# Designing a minibinder for a bacterial 4Fe-4S binding domain protein

A methionine on a helix of the target, a bacterial 4Fe-4S binding domain protein, lies among side chains from two helices of a 76-residue minibinder. Nearby, the binder's N-terminal loop runs along the target's strands.

Target sequence: MSKMKGAIVVNTDRCKGCELCIVACPKDVIALAQKKVNVHGYPYVESAVPESCIGCAACAMVCPDGCITVYRKKVEE

Starting binder sequence: PNPPYYKLSPKEIPEMSAEVLLELAKKGNPKVIEVVRVMMRRLKEMIKNLSPEERERILKRMEEIAEKVYEIVRNQ

Co-folded model of the target and the binder:
């Protein structure tokens, strides 16, 4: 069965912790970094369960600050 | 990310997001309308450098998806 796998990269310094990407992610990949703030004093998100990412890009589309880049690959066999 | 991953383009993103948005709406997630609104604004920014014809096509497709989401929410 062919399935898509993905990966995300978060620009944590631009992130303001609005959590919309967490709402949008269907595989629960993204979470707030526990007890951390970036250089601007904002909480930020990270890819907490990267192995679950399918590359759907919903998180990148919903991020109001453009913090997320999405990558995909085809799963072989 | 490690090879063989490739970066998604703005042209690919709307269709790849559509099923996620519809699923969120069907589940009754209370934030789905906010998600759609932010996605529409972000999409307009991401496609500014495309030709006017491509921009219109992509925006019209995303508006169609948004309308389907709104109807699902309205019927809940």
């Amino acid at each position: 069965m062919s399935k898509m796998k993905g990966a995300i990269v978060v620009n944590t310094d631009r992130c303001k912790g609005c959590e919309l990407c967490i709402v949008a992610c269907p595989k629960d990949v993204i979470a707030l970094a526990q007890k951390k703030v970036n250089v601007h004093g904002y909480p930020y998100v990270e890819s907490a369960v990267p192995e679950s990412c399918i590359g759907c890009a919903a998180c990148a589309m919903v991020c109001p600050d453009g913090c997320i880049t999405v990558y995909r690959k085809k799963v072989e066999e | 990310p490690n090879p063989p991953y490739y970066k998604l383009s703005p042209k690919e993103i709307p269709e790849m997001s559509a099923e996620v948005l519809l699923e969120l709406a069907k589940k009754g997630n209370p934030k789905v309308i906010e998600v759609v609104r932010v996605m529409m604004r972000r999409l307009k920014e991401m496609i500014k450098n495309l030709s006017p014809e491509e921009r219109e096509r992509i925006l019209k497709r995303m508006e169609e998806i948004a309308e389907k989401v709104y109807e699902i929410v309205r019927n809940q």

That methionine is target M61. Each design below adds one binder mutation to the baseline, the best design so far, and is compared with it. All structures and outcomes are computed predictions, untested by experiment.

## V38I

Binder V38, in helix 2, rests against target V62 and P64. What happens when isoleucine adds one carbon?

The design ranks worse, and the binder can no longer be placed reliably on the target. The space may be too tight for isoleucine, though without a dependable structure that is only an inference.

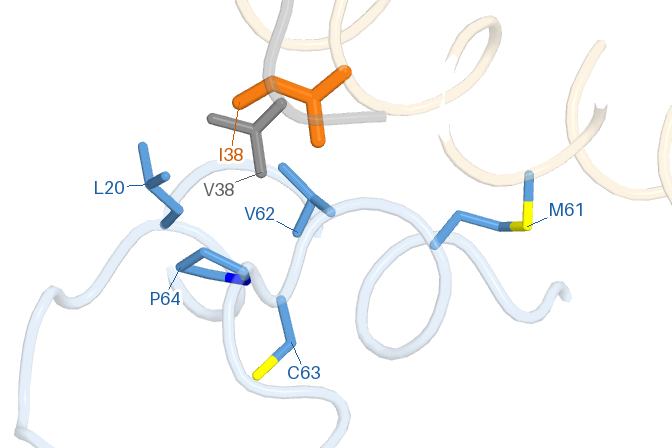
V38I near target L20, M61, V62, C63 and P64, with the old side chain gray, the new one orange and target residues blue. Only one of the repeated predictions is pictured each time, with dashes for its possible hydrogen bonds; the discussion ignores those that don't recur across predictions.

## M39E

In the same helix, binder M39 touches target A58, M61 and V62. How does glutamate fare there?

It ranks worse than the baseline, and the modelled binding arrangement becomes uncertain. Those target side chains are nonpolar, so a carboxylate would probably shed water without finding a partner for its charge.

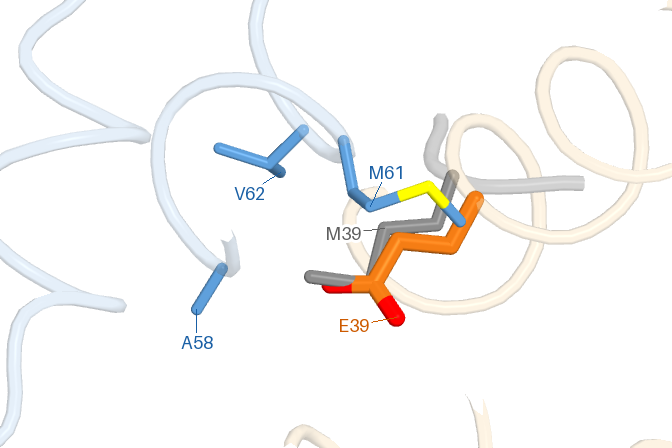
M39E with target A58, M61 and V62.

## K7Y

Binder K7, in the N-terminal loop, lies against the target strand residues T69 and Y71. What does a tyrosine do in its place?

The result ranks worse. Binder Y7 finds no lasting contact, Y6 loses its backbone hydrogen bond to target R72, and Y5 leaves target G6 and A7. Contacts gained elsewhere, including binder L8 with target A57, apparently fail to make up for a loop that fits the strands less well.

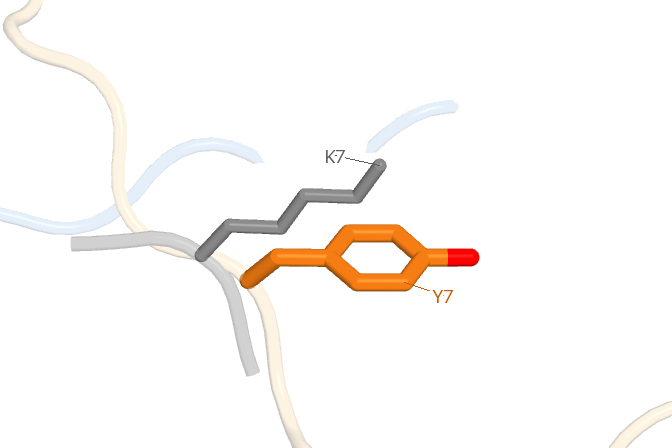
K7Y, with the old binder laid onto the new pose and no target residue near enough to draw.

## N29K

Binder N29, in the loop between helices 1 and 2, only grazes target V23. Does lysine change anything?

Yes: the design ranks better, and N29K enters the baseline. The lysine merely brushes target V23 and C25, but binder V35 now meets target V23 and binder Y5 reaches target K5. Binder R42 gains a hydrogen bond to the backbone of target M61 while leaving P64. The benefit may come from a small resettling of the interface.

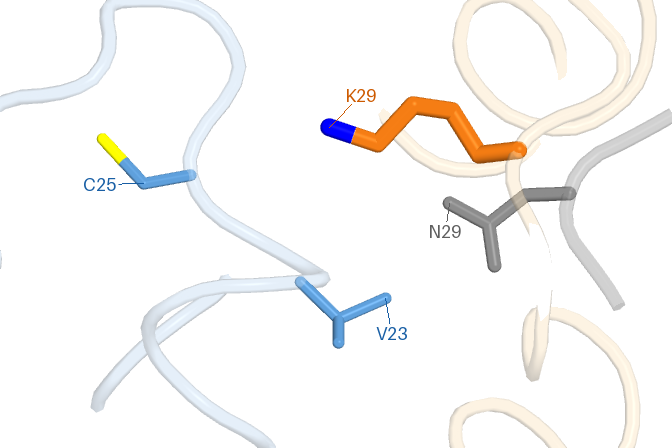
N29K beside target V23 and C25.

## Y5W

The ring of binder Y5 lies across target K5, G6, A7, Y71, R72 and K73. How does the larger ring of tryptophan compare?

The two designs rank about the same, so tyrosine stays. Tryptophan touches the same residues, suggesting that either aromatic ring covers this strand surface adequately.

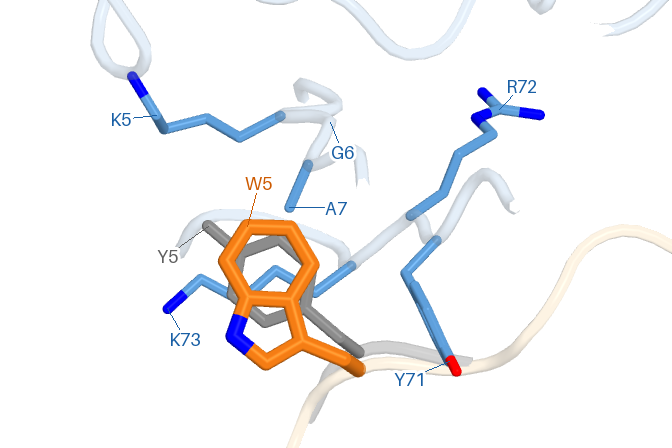
Y5W among target K5, G6, A7, Y71, R72 and K73.

## L8S

Binder loop residue L8 forms a backbone hydrogen bond with target V70 and nestles against V70 and R72. What follows from a small, polar serine?

This design ranks worse. Serine hydrogen-bonds to target R72, and binder E12 forms a salt bridge with that arginine. However, the links to target V70 vanish, and binder helix 1 loses contacts with target C56, A57 and M61. Leucine probably seats both loop and helix in a way the new polar contacts cannot.

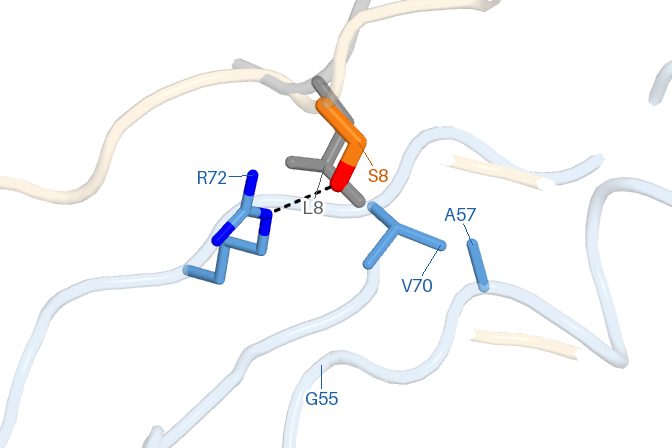
L8S with target G55, A57, V70 and R72.

## M16H

In the baseline, binder M16 of helix 1 leans on target R72. Where does histidine leave the design?

It ranks roughly level, and the mutation is not kept. Histidine touches target C56 and R72 and hydrogen-bonds to the arginine. The cost of partly burying a polar ring may cancel what that bond provides.

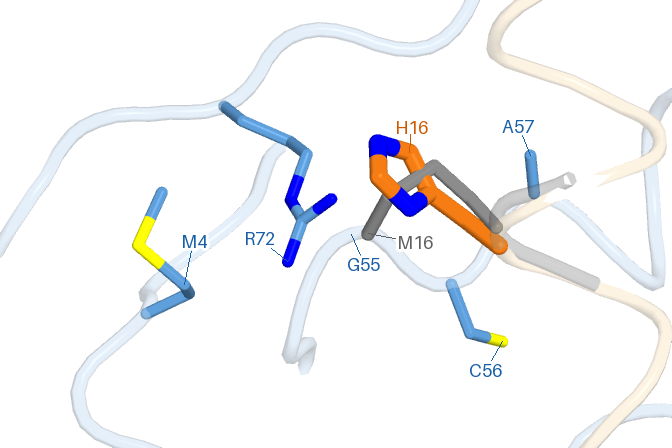
M16H near target M4, G55, C56, A57 and R72.

## K31M

Binder K31, in the loop before helix 2, contacts target V23. What is the effect of an uncharged methionine?

The ranking hardly moves, and the baseline stands. Methionine only skims target L20 and V23, so it probably buries little nonpolar surface. The lysine's charge does not seem essential either.

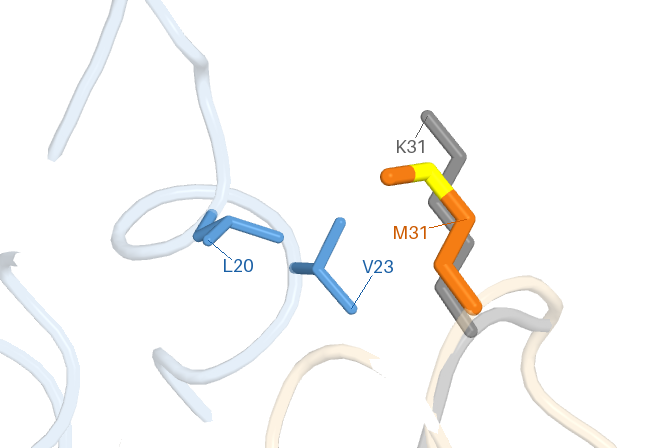
K31M beside target L20 and V23.

## Y6R

Binder loop residue Y6 pairs backbone to backbone with target R72, and also rests against it and hydrogen-bonds to it separately. How does arginine do here?

It ranks about even with tyrosine, which is retained. Only the backbone hydrogen bond survives, which suggests that the main chain does the important work at this position.

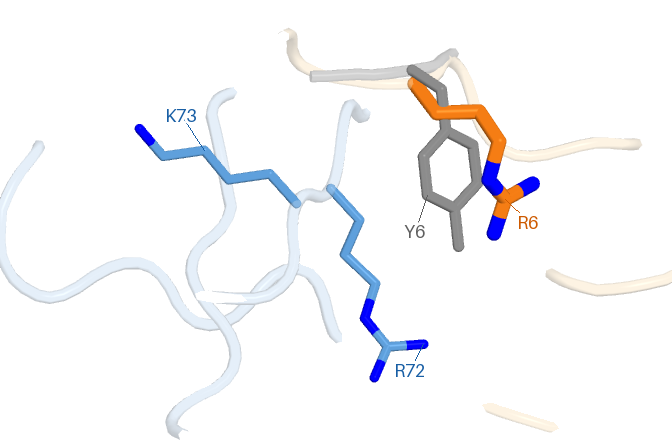
Y6R with target R72 and K73.

## P1L

At the binder's N-terminus, P1 touches target A7 and Y71. Does leucine make a difference?

There is no appreciable change in rank, so proline remains. Leucine meets the same target residues, and a chain end is probably mobile enough to accommodate either side chain.

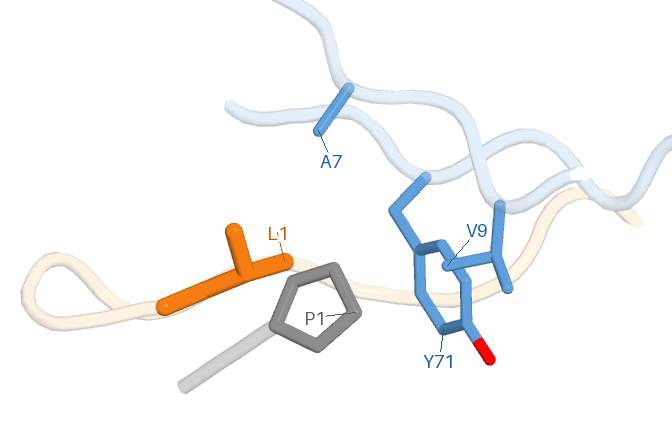
P1L near target A7, V9 and Y71.

## L8P

Binder L8 sits against target V70 and R72, with its backbone hydrogen-bonded to V70. What happens with proline?

The mutation ranks worse. Proline still touches target R72 but loses V70, while binder I13 and P14 part from target A57 and M61, respectively. Proline has no backbone NH to donate, which may contribute. Since serine has one and also loses V70, the likelier shared cause is the missing leucine side chain.

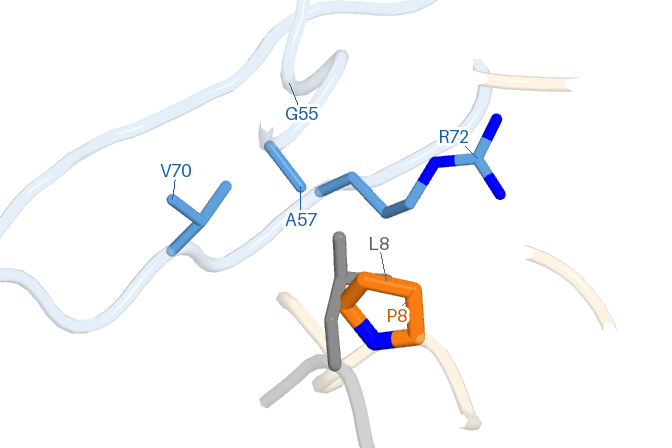
L8P with target G55, A57, V70 and R72.

## K7P

The long side chain of binder K7 runs along target T69 and Y71. How does a compact proline compare?

It ranks worse than lysine. Proline holds no consistent contact, and binder Y5 slips off target K5, G6 and A7, although contacts appear at target L20 and V23. Tyrosine disturbs the loop similarly, so a flexible, extended side chain at position 7 seems to help keep it in place.

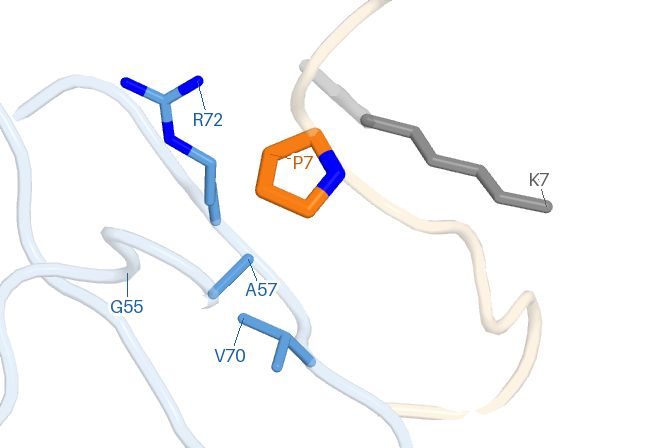
K7P, with the old binder laid onto the new pose, near target G55, A57, V70 and R72.

## E19I

Binder E19, in helix 1, has no persistent contact with the target. Does swapping it for isoleucine matter?

It does, and the design ranks worse. Isoleucine also stays clear of the target, yet binder P14 and M16 lose their contacts with target M61 and R72, respectively. Direct contacts at position 19 do not explain this. Glutamate may simply suit an exposed helix surface better than a branched, nonpolar residue.

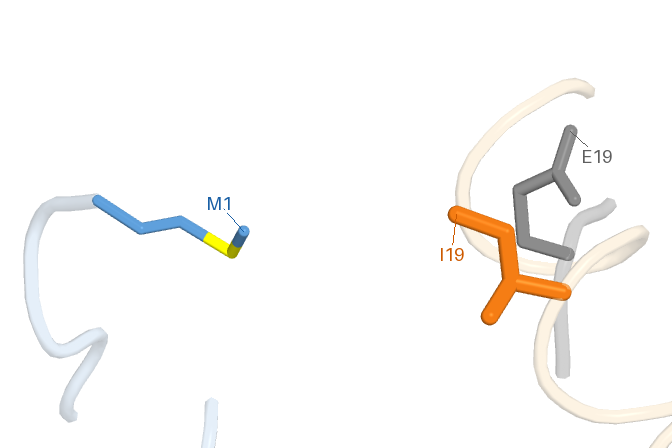
E19I with target M1.

## M16L

Binder M16 reaches from helix 1 to target R72. What comes of replacing it with leucine?

The design ranks better, and M16L joins N29K in the baseline. Leucine settles against target C56, and neighbouring binder S17 gains contact with target M61. Histidine also reaches C56 without improving the rank, so that contact alone is unlikely to be the reason. A compact, nonpolar residue that favors helices may fit best.

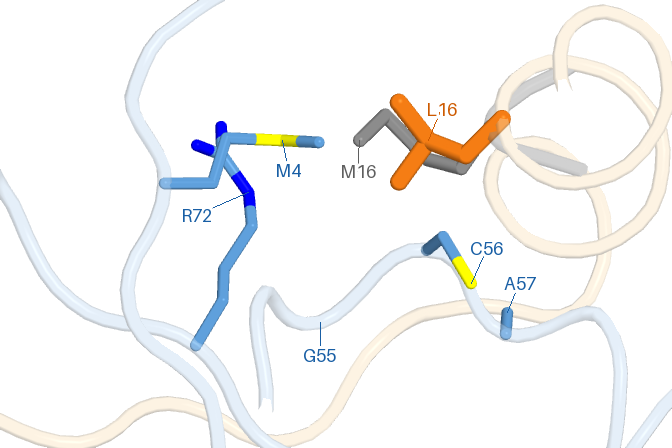
M16L near target M4, G55, C56, A57 and R72.

## P14A

Binder P14, early in helix 1, presses against target M61. How does alanine fare?

Alanine ranks better, so P14A is carried forward too. It makes only glancing contact with target M61, so the contacts do not account for the gain. A plausible cause lies within the binder: alanine restores a backbone NH and may let the helix adopt a more suitable shape.

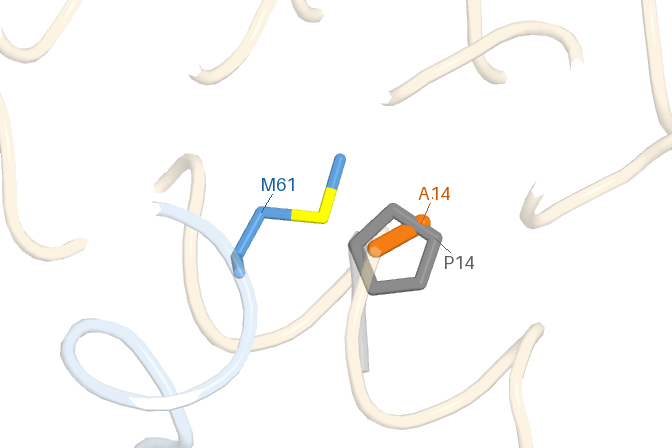
P14A beside target M61.

## I13Q

Binder I13, also in helix 1, fits against target A57 and M61. What does glutamine do there?

This design ranks far worse. Glutamine keeps contact with target M61 and hydrogen-bonds to the backbone of C56, but leaves A57. Binder R42 also stops resting against target C63. The patch appears to need nonpolar bulk, for which a new hydrogen bond is a poor substitute.

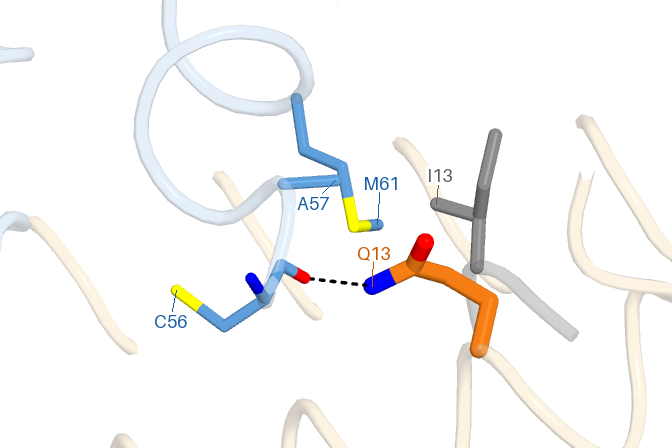
I13Q, with the old binder laid onto the new pose, near target C56, A57 and M61.

## R42E

Binder R42, in helix 2, hydrogen-bonds to the backbone of target A60, M61 and C63, and lies against M61 and C63. What happens when glutamate reverses the charge?

The design ranks much like the baseline, and arginine stays. Glutamate makes only faint contact with target M61, C63 and P64. The lost bonds make this hard to explain from contacts, though they may be worth little more than bonds to water.

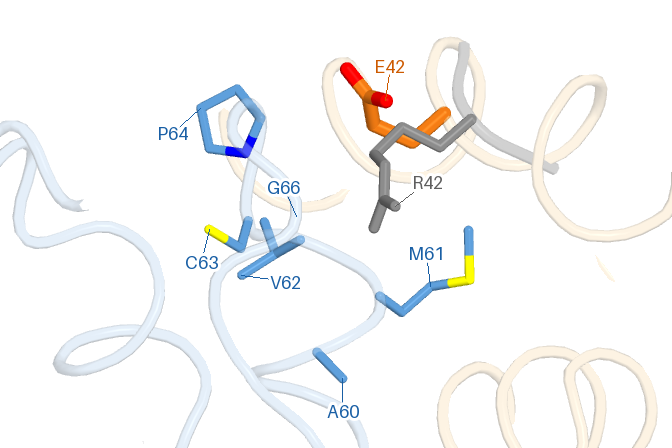
R42E among target A60, M61, V62, C63, P64 and G66.

## M62Y

Binder M62, in helix 3, makes no regular contact with the target. Does tyrosine alter the result?

The rank is essentially unchanged, and the mutation is dropped. Tyrosine just brushes target M61, while binder S17 trades its packing against target A58 for hydrogen bonds to the backbone of A57 and A58. Position 62 is probably too peripheral to contribute much.

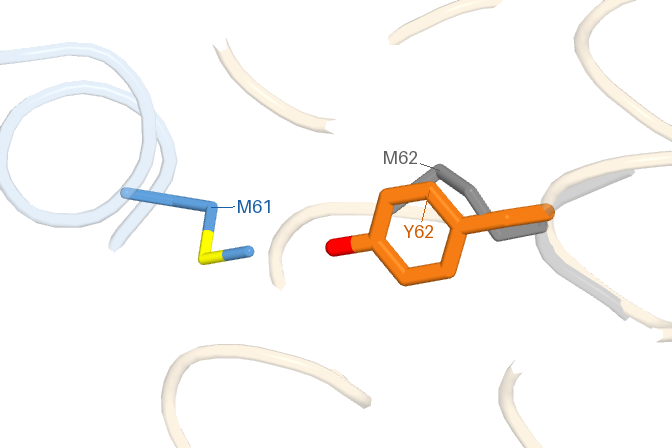
Binder M62Y near target M61.

## The final design

The best design overall is N29K + M16L + P14A. It ranks far better than the starting binder, and its interface is predicted with confidence.

Final binder sequence: PNPPYYKLSPKEIAELSAEVLLELAKKGKPKVIEVVRVMMRRLKEMIKNLSPEERERILKRMEEIAEKVYEIVRNQ

In this complex, binder K29 touches target V23 and hydrogen-bonds to its backbone, while binder L16 lies against target R72. Both differ from their earlier models, so such fine details deserve caution.

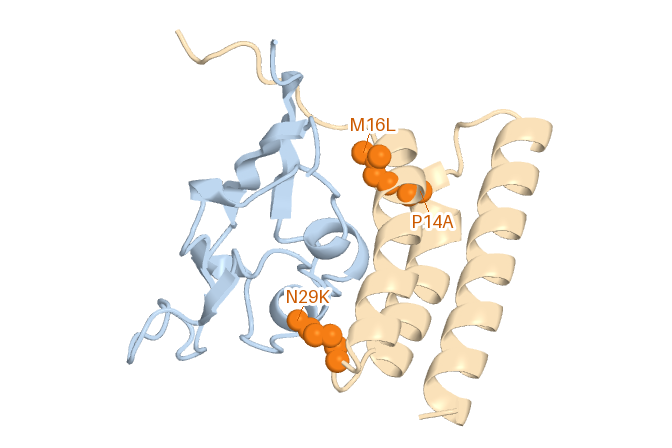
The whole final complex, with the target pale blue, the binder pale orange and the side chains of N29K + M16L + P14A as orange spheres.

## What this target wants from a binder

The predictions favor nonpolar cover for target A57, A58, M61 and V62, supplied by binder I13, V38 and M39, with V35, L43 and M46 alongside. They disfavor glutamine at binder position 13, glutamate at 39 and even the small step up to isoleucine at 38.

Along the target's strands, they favor a binder loop with an aromatic ring at position 5, lysine at 7 and leucine at 8, plus backbone hydrogen bonds to target V70 and R72. Proline at 7 or 8, tyrosine at 7 and serine at 8 are best avoided.

Around these anchors, the preferred binder has alanine at 14, leucine at 16 and lysine at 29, and keeps glutamate at 19. Binder positions 1, 6, 31, 42 and 62 tolerate the substitutions tried. Overall, predicted binding benefits more from preserving nonpolar fit and backbone pairing than from adding side-chain hydrogen bonds.